Client: How does a small helical binder hold a surface rich in acidic and polar side chains, with few greasy ones among them?

Consultant: That is the problem at this site on L-rhamnose mutarotase from Bacteroidota, where burying a charge without a partner is costly. The structures and binding effects we discuss are all computed, not measured.

Client: The target is: MQNSFNRYCKTMELRNDGALIEAYKKIHAKGAAWPEITQGMKEVGILDMEIYLFGNKLFMIMDTVADFDHNKAMEELAMKPRQSEWEAYVAKFQDASAEATADQKWQLMERIYKMNE

The starting binder, our first baseline, is: NKKELEEKLKQLKEIKKFLYKIQSRLLKPAQAVQEKIEELKKEAEDGDEEDEEEIKANKKKKGFLMFPIRFVRKIISVVREKIKEVKRKLAQ

A model of the two together, with the target as the first chain:
């Protein structure tokens, strides 16, 4: 049987400014996350999320429940408590509109290799 | 041709900015309804039948509010794809 989760890999660019990049890292550090943001993600079926940084580029891995409807879940997430507030707050670090939702900022990546089917 | 592409890119970016503002205005009432639903769910843990009926009514209201949101989001997606195409042509 295949695993019981889905994996989405997404990318985004931060503004290429060293001070903003360092500030972005601080607001994602352990203990700094807004608890409402994490709770909203769990409620729509996100099991785990990791974000990696290289230069000014972000790579995000999002693991979800197996019966995840990605587009519907992102619609629901956008309405969860403080999600719009968070996205407007972080927009200053990103090349993004303050009114864009998370799903409109993160670009889904194409998987071009998988060792095991 | 380059000048035409740069002007088109500027226009598309302005359209995108406007559409995001429309989306924000549409999302606010839907977010308010969602917050009400979550509040009622906490109260309904005590078995209040009136809260359960109010939850059902608010879920229906949310469904109506989501329809124009989905429409605007589709338009935003089309505009974003057009922007990518113009940027690609400018990079040639």
């Amino acid at each position: 049987m295949q695993n019981s989760f889905n994996r989405y890999c997404k990318t985004m660019e931060l503004r290429n400014d060293g001070a903003l990049i360092e500030a972005y890292k601080k607001i994602h550090a352990k203990g700094a996350a807004w608890p409402e943001i994490t709770q909203g993600m769990k409620e729509v079926g996100i099991l785990d999320m990791e974000i990696y940084l290289f230069g000014n580029k972000l790579f995000m891995i999002m693991d979800t429940v197996a019966d995840f409807d990605h587009n519907k879940a992102m619609e629901e997430l956008a309405m969860k408590p403080r999600q719009s507030e968070w996205e407007a707050y972080v927009a200053k670090f990103q090349d993004a509109s303050a009114e864009a939702t998370a799903d409109q900022k993160w670009q889904l990546m194409e998987r071009i290799y998988k060792m095991n089917e | 041709n380059k000048k035409e592409l740069e002007e088109k890119l500027k226009q598309l970016k302005e359209i995108k900015k406007f559409l995001y503002k429309i989306q924000s205005r549409l999302l606010k009432p839907a977010q308010a309804v969602q917050e009400k639903i979550e509040e009622l769910k906490k109260e309904a843990e005590d078995g209040d039948e009136e809260d359960e009926e109010e939850i059902k009514a608010n879920k229906k209201k949310k469904g109506f509010l989501m329809f124009p949101i989905r429409f605007v989001r589709k338009i935003i997606s089309v505009v974003r794809e057009k922007i990518k195409e113009v940027k690609r042509k400018l990079a040639q």

What do the binder substitutions Y20L and M66Y do?

Consultant: They are predicted to impair binding severely. Y20, on helix 1, lies against target S97, E99, A100 and Q104, while M66, on helix 2, meets target E75 and M79. The variant has no reliable placement, and either change in shape could be responsible.

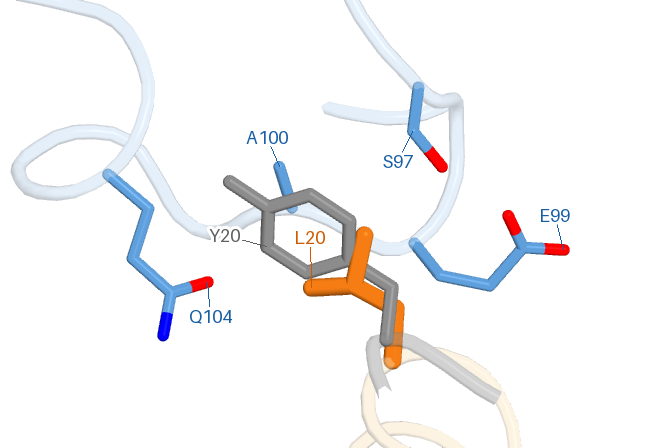
Y20L beside target S97, E99, A100 and Q104, with the old side chain gray, the new orange and target residues blue. Throughout, dashed lines are the polar contacts of just the one model drawn; the description keeps to bonds found in a majority of the models.

Client: What about A30E with K62I?

Consultant: Again the pair is predicted to impair binding greatly. A30 on helix 1 grazes target M79, and K62 on helix 2 rests against it. A carboxylate may suit that greasy neighbor poorly, but no dependable complex emerges to show it.

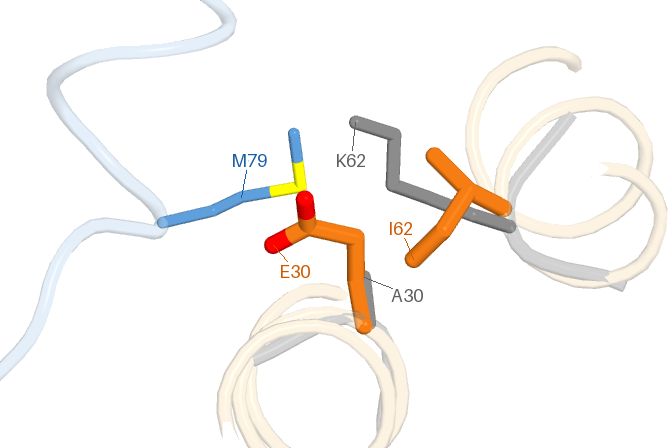
K62I and A30E, overlaid on the baseline pose, near target M79.

Client: And Q23M with Q31E, both on helix 1?

Consultant: This variant is predicted to impair binding sharply. Q23 hydrogen-bonds to the target's E99 backbone and Q104, and Q31 to its A78 backbone and S84. Neither replacement can donate a side-chain hydrogen bond, which may be why the placement becomes uncertain.

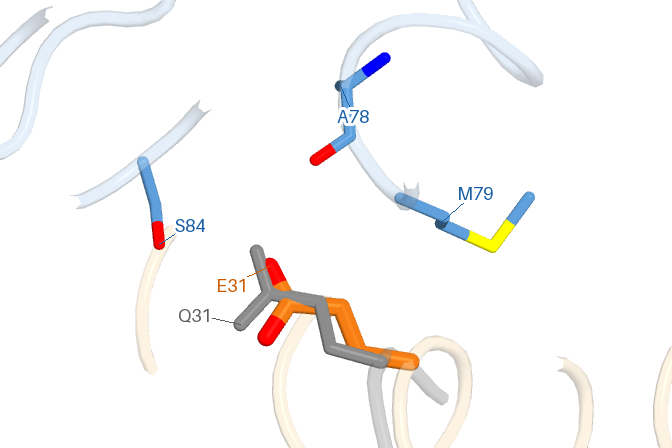
Q31E beside target A78, M79 and S84.

Client: Suppose A30V comes with I76V?

Consultant: Those are predicted to impair binding badly, leaving no trustworthy pose. A30 only skims target M79, and the binder's I76, on helix 2, only skims target Q104. Such faint contacts do not explain the result.

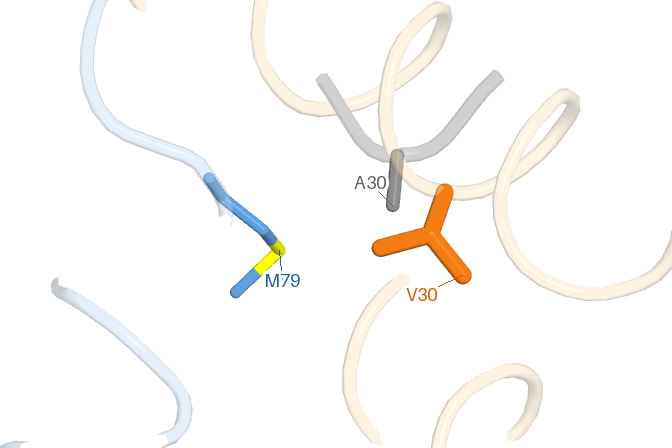
A30V next to target M79.

Client: How do Y20R and L27P fare?

Consultant: They are predicted to impair binding heavily, with no settled complex. Y20 loses its ring, and L27, which brushes target M79 and T101, becomes a proline within helix 1. Proline lacks a backbone NH and could distort the helix.

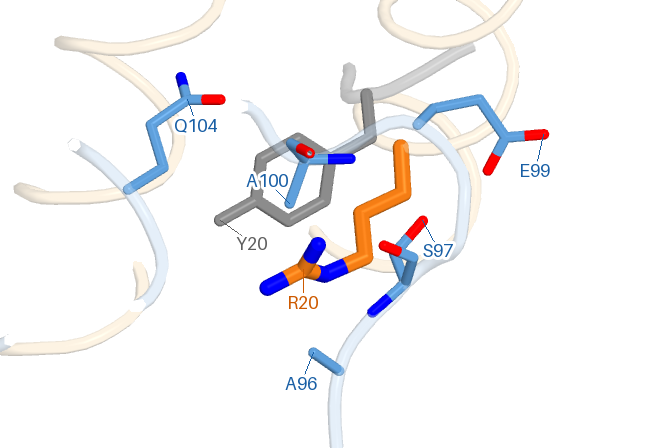
Y20R, overlaid on the baseline pose, near target S97, E99, A100 and Q104.

Client: And Y20N with K62L?

Consultant: This pair is predicted to impair binding, though less drastically. N20 hydrogen-bonds to target S97 but no longer reaches Q104, and L62 hardly meets target M79. The binder gains some contacts along helix 2, while Q23 and Q31 each lose a hydrogen bond.

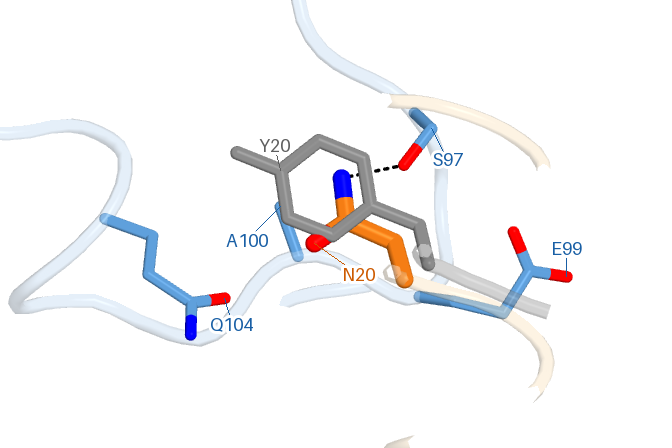
Y20N among target S97, E99, A100 and Q104.

Client: What of K21L with L27P?

Consultant: The substitutions are predicted to impair binding profoundly, and no clear pose remains. K21, on helix 1, loses its positive charge near target E99. Proline recurs here, making helix disruption a plausible shared cause.

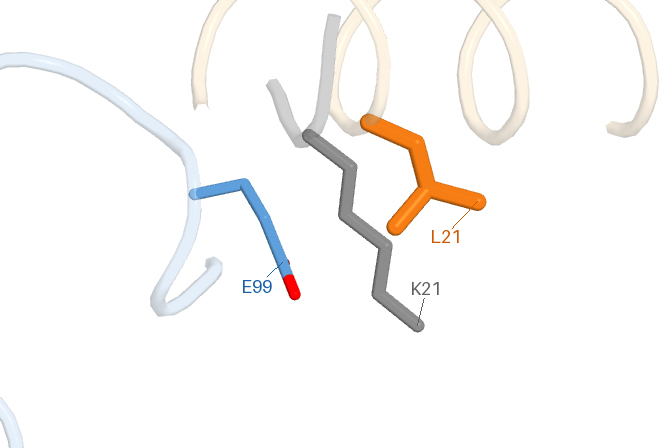
K21L near target E99.

Client: Q23S with A30I?

Consultant: That combination is predicted to impair binding severely, leaving the placement unresolved. Serine is probably too short to bridge target E99 and Q104 as glutamine does, and isoleucine may crowd target M79.

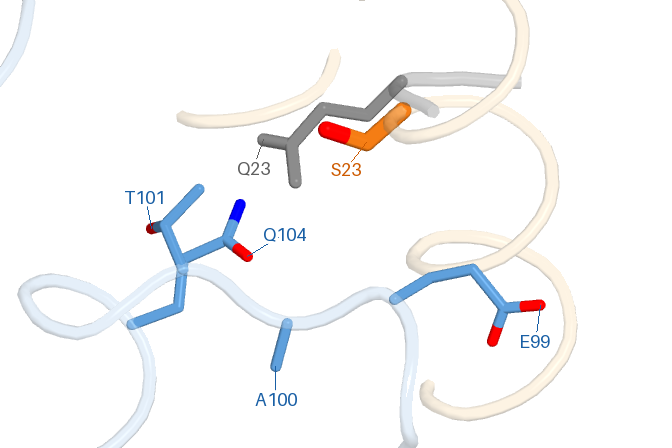
Q23S beside target E99, A100, T101 and Q104.

Client: What happens with Y20F and R70I?

Consultant: Together they are predicted to impair binding greatly, with no credible complex. F20 keeps the ring and drops only the hydroxyl. Isoleucine cannot replace the salt bridge from R70, on helix 2, to target E75, which seems the likelier cause.

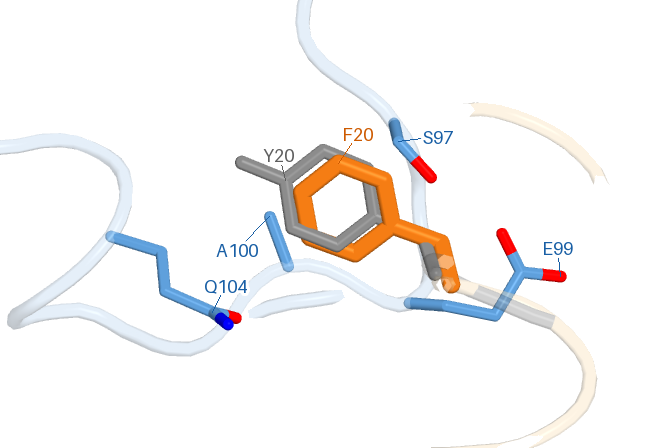
Y20F against target S97, E99, A100 and Q104.

Client: And L27M with E38D, both on helix 1?

Consultant: They are predicted to improve binding, and become the baseline. M27 settles against target A78, M79 and T101, perhaps because its flexible chain reaches farther than leucine. The shorter D38 eases away from target E43, a like charge, but gives up the salt bridge to K80. Binder A30 now meets target M79, while K62 leaves it.

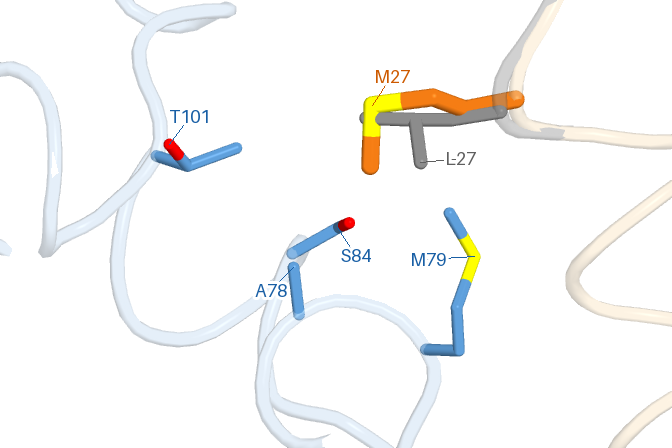
L27M among target A78, M79, S84 and T101.

Client: From there, Q31A with E35Q?

Consultant: This variant is predicted to improve binding further, so both substitutions carry forward. A31 gives up glutamine's hydrogen bonds yet stays against target M79, and binder Q34 gains contact with target E76. Position 35, also on helix 1, has no lasting contact either way, though removing its charge may help near an acidic surface.

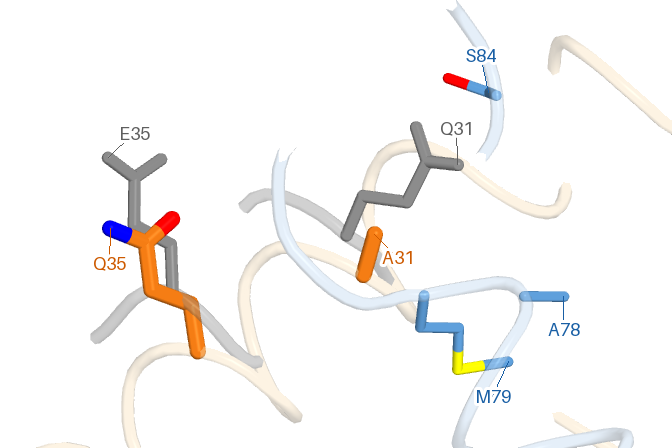
Q31A and E35Q, with target A78, M79 and S84.

Client: What about Y20F with R73L?

Consultant: The pair is predicted to impair binding. F20 retains tyrosine's contacts and adds target Q104. On helix 2, L73 forfeits arginine's salt bridge to target D103 and hydrogen bonds to T101 and Q104, which probably accounts for the decline.

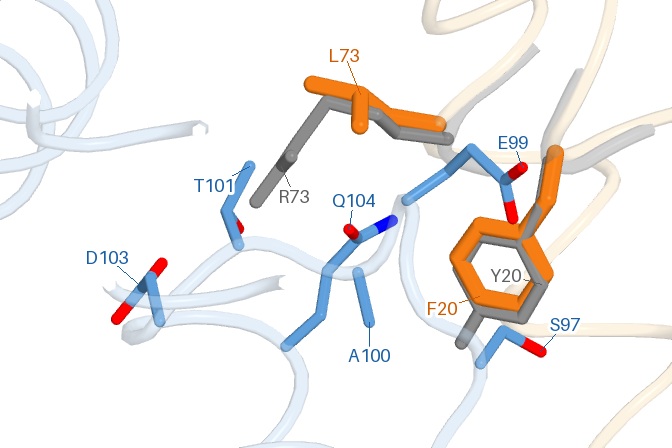
Y20F and R73L, with target S97, E99, A100, T101, D103 and Q104.

Client: M66L with S77A?

Consultant: Binding is predicted to stay about the same, so the baseline stands. Leucine covers target E75 and M79 as methionine does, and position 77, on helix 2, makes no sustained contact with either side chain.

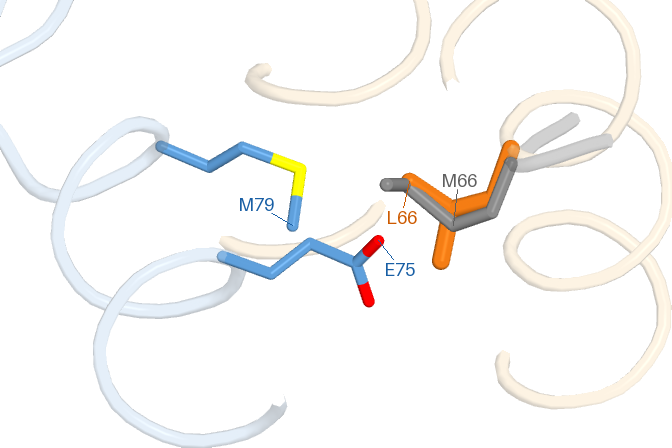
M66L against target E75 and M79.

Client: And S24A with M27L?

Consultant: These are predicted to leave binding essentially unchanged, and are not kept. A24, on helix 1, touches target E99 just as serine does. L27 makes only glancing contact, so methionine's closer fit appears dispensable in this setting.

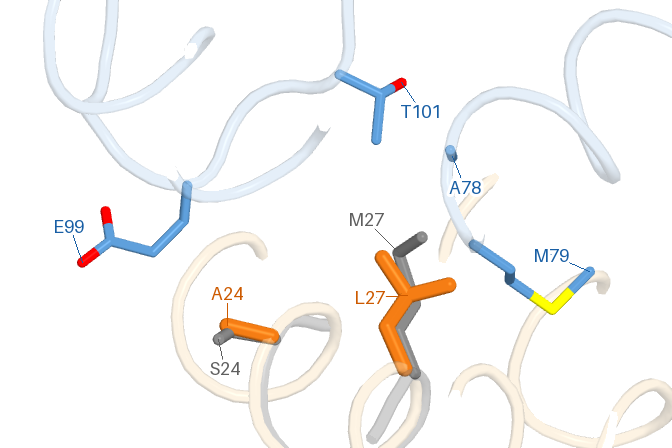
M27L and S24A, with target A78, M79, E99 and T101.

Client: How about Q23Y with Q34Y?

Consultant: They are predicted to impair binding sharply, with no convincing placement. Q23 loses the amide that bonds to target E99 and Q104. Q34, on helix 1, lies against target E76 and M79, where a ring may be too bulky.

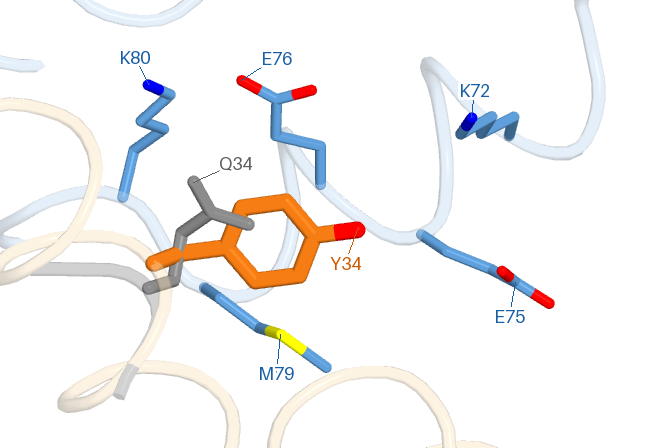
Q34Y, overlaid on the baseline pose, near target E75, E76, M79 and K80.

Client: Q23A with M66L?

Consultant: This variant is predicted to impair binding badly, and its pose is uncertain. Since M66L is tolerated alongside S77A, the evidence points to Q23A removing the hydrogen bonds to target E99 and Q104.

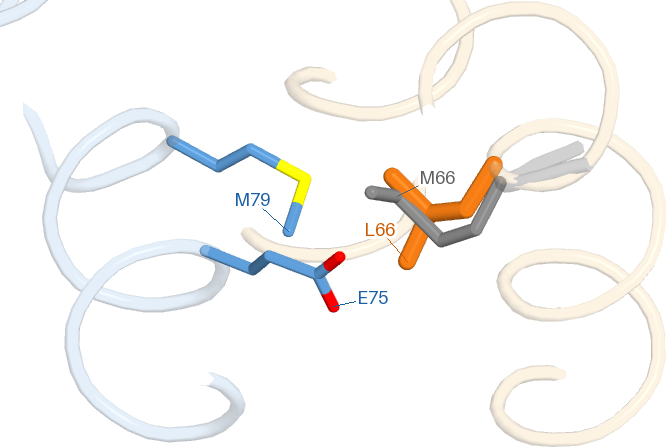
M66L beside target E75 and M79.

Client: And R73E with R80E?

Consultant: Reversing both charges is predicted to impair binding severely, with no reliable complex. E73 would face a like charge in target D103. The binder's R80, farther along helix 2, donates a hydrogen bond to the target's Q104 backbone, which a glutamate side chain cannot do.

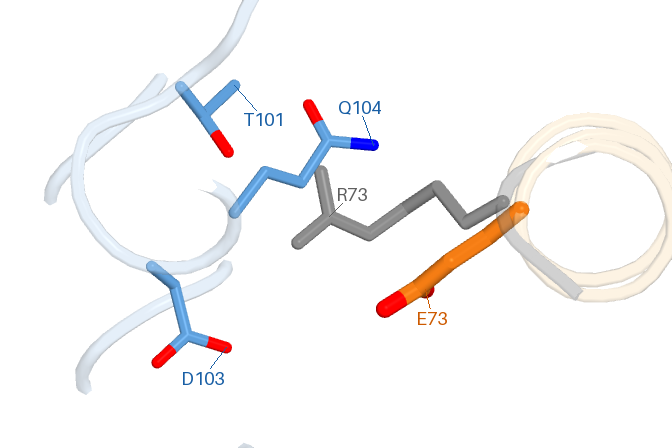
R73E, overlaid on the baseline pose, near target T101, D103 and Q104.

Client: Which design comes out best?

Consultant: The one carrying L27M, Q31A, E35Q and E38D, which is predicted to improve binding greatly over the start. Its sequence is: NKKELEEKLKQLKEIKKFLYKIQSRLMKPAAAVQQKIDELKKEAEDGDEEDEEEIKANKKKKGFLMFPIRFVRKIISVVREKIKEVKRKLAQ

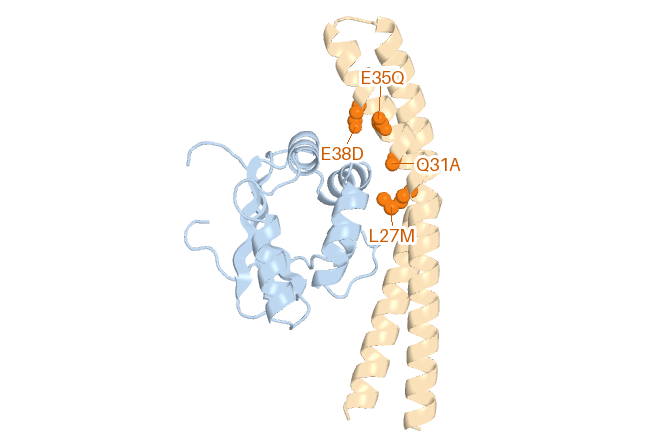
The final complex, with the target pale blue, the binder pale orange and side chains that differ from the start as orange spheres.

Client: So what does this target want from a binder?

Consultant: The predictions favor an amide at binder position 23, bonding to the target's E99 backbone and Q104, and arginines at 70, 73 and 80, meeting target E75, D103 and the Q104 backbone. In the confidently modelled final complex, binder K21 and D38 also form salt bridges with target E99 and K80, although D38 sits near acidic E43 and E76.

Packing favors an aromatic ring at binder position 20, methionine or leucine at 27 and 66, and small alanines at 30 and 31, with Q34 joining them against target M79. The predictions argue against replacing Q23, neutralizing or reversing the arginines, enlarging A30, or putting proline in helix 1. Because substitutions come in pairs, each single-position preference remains an inference.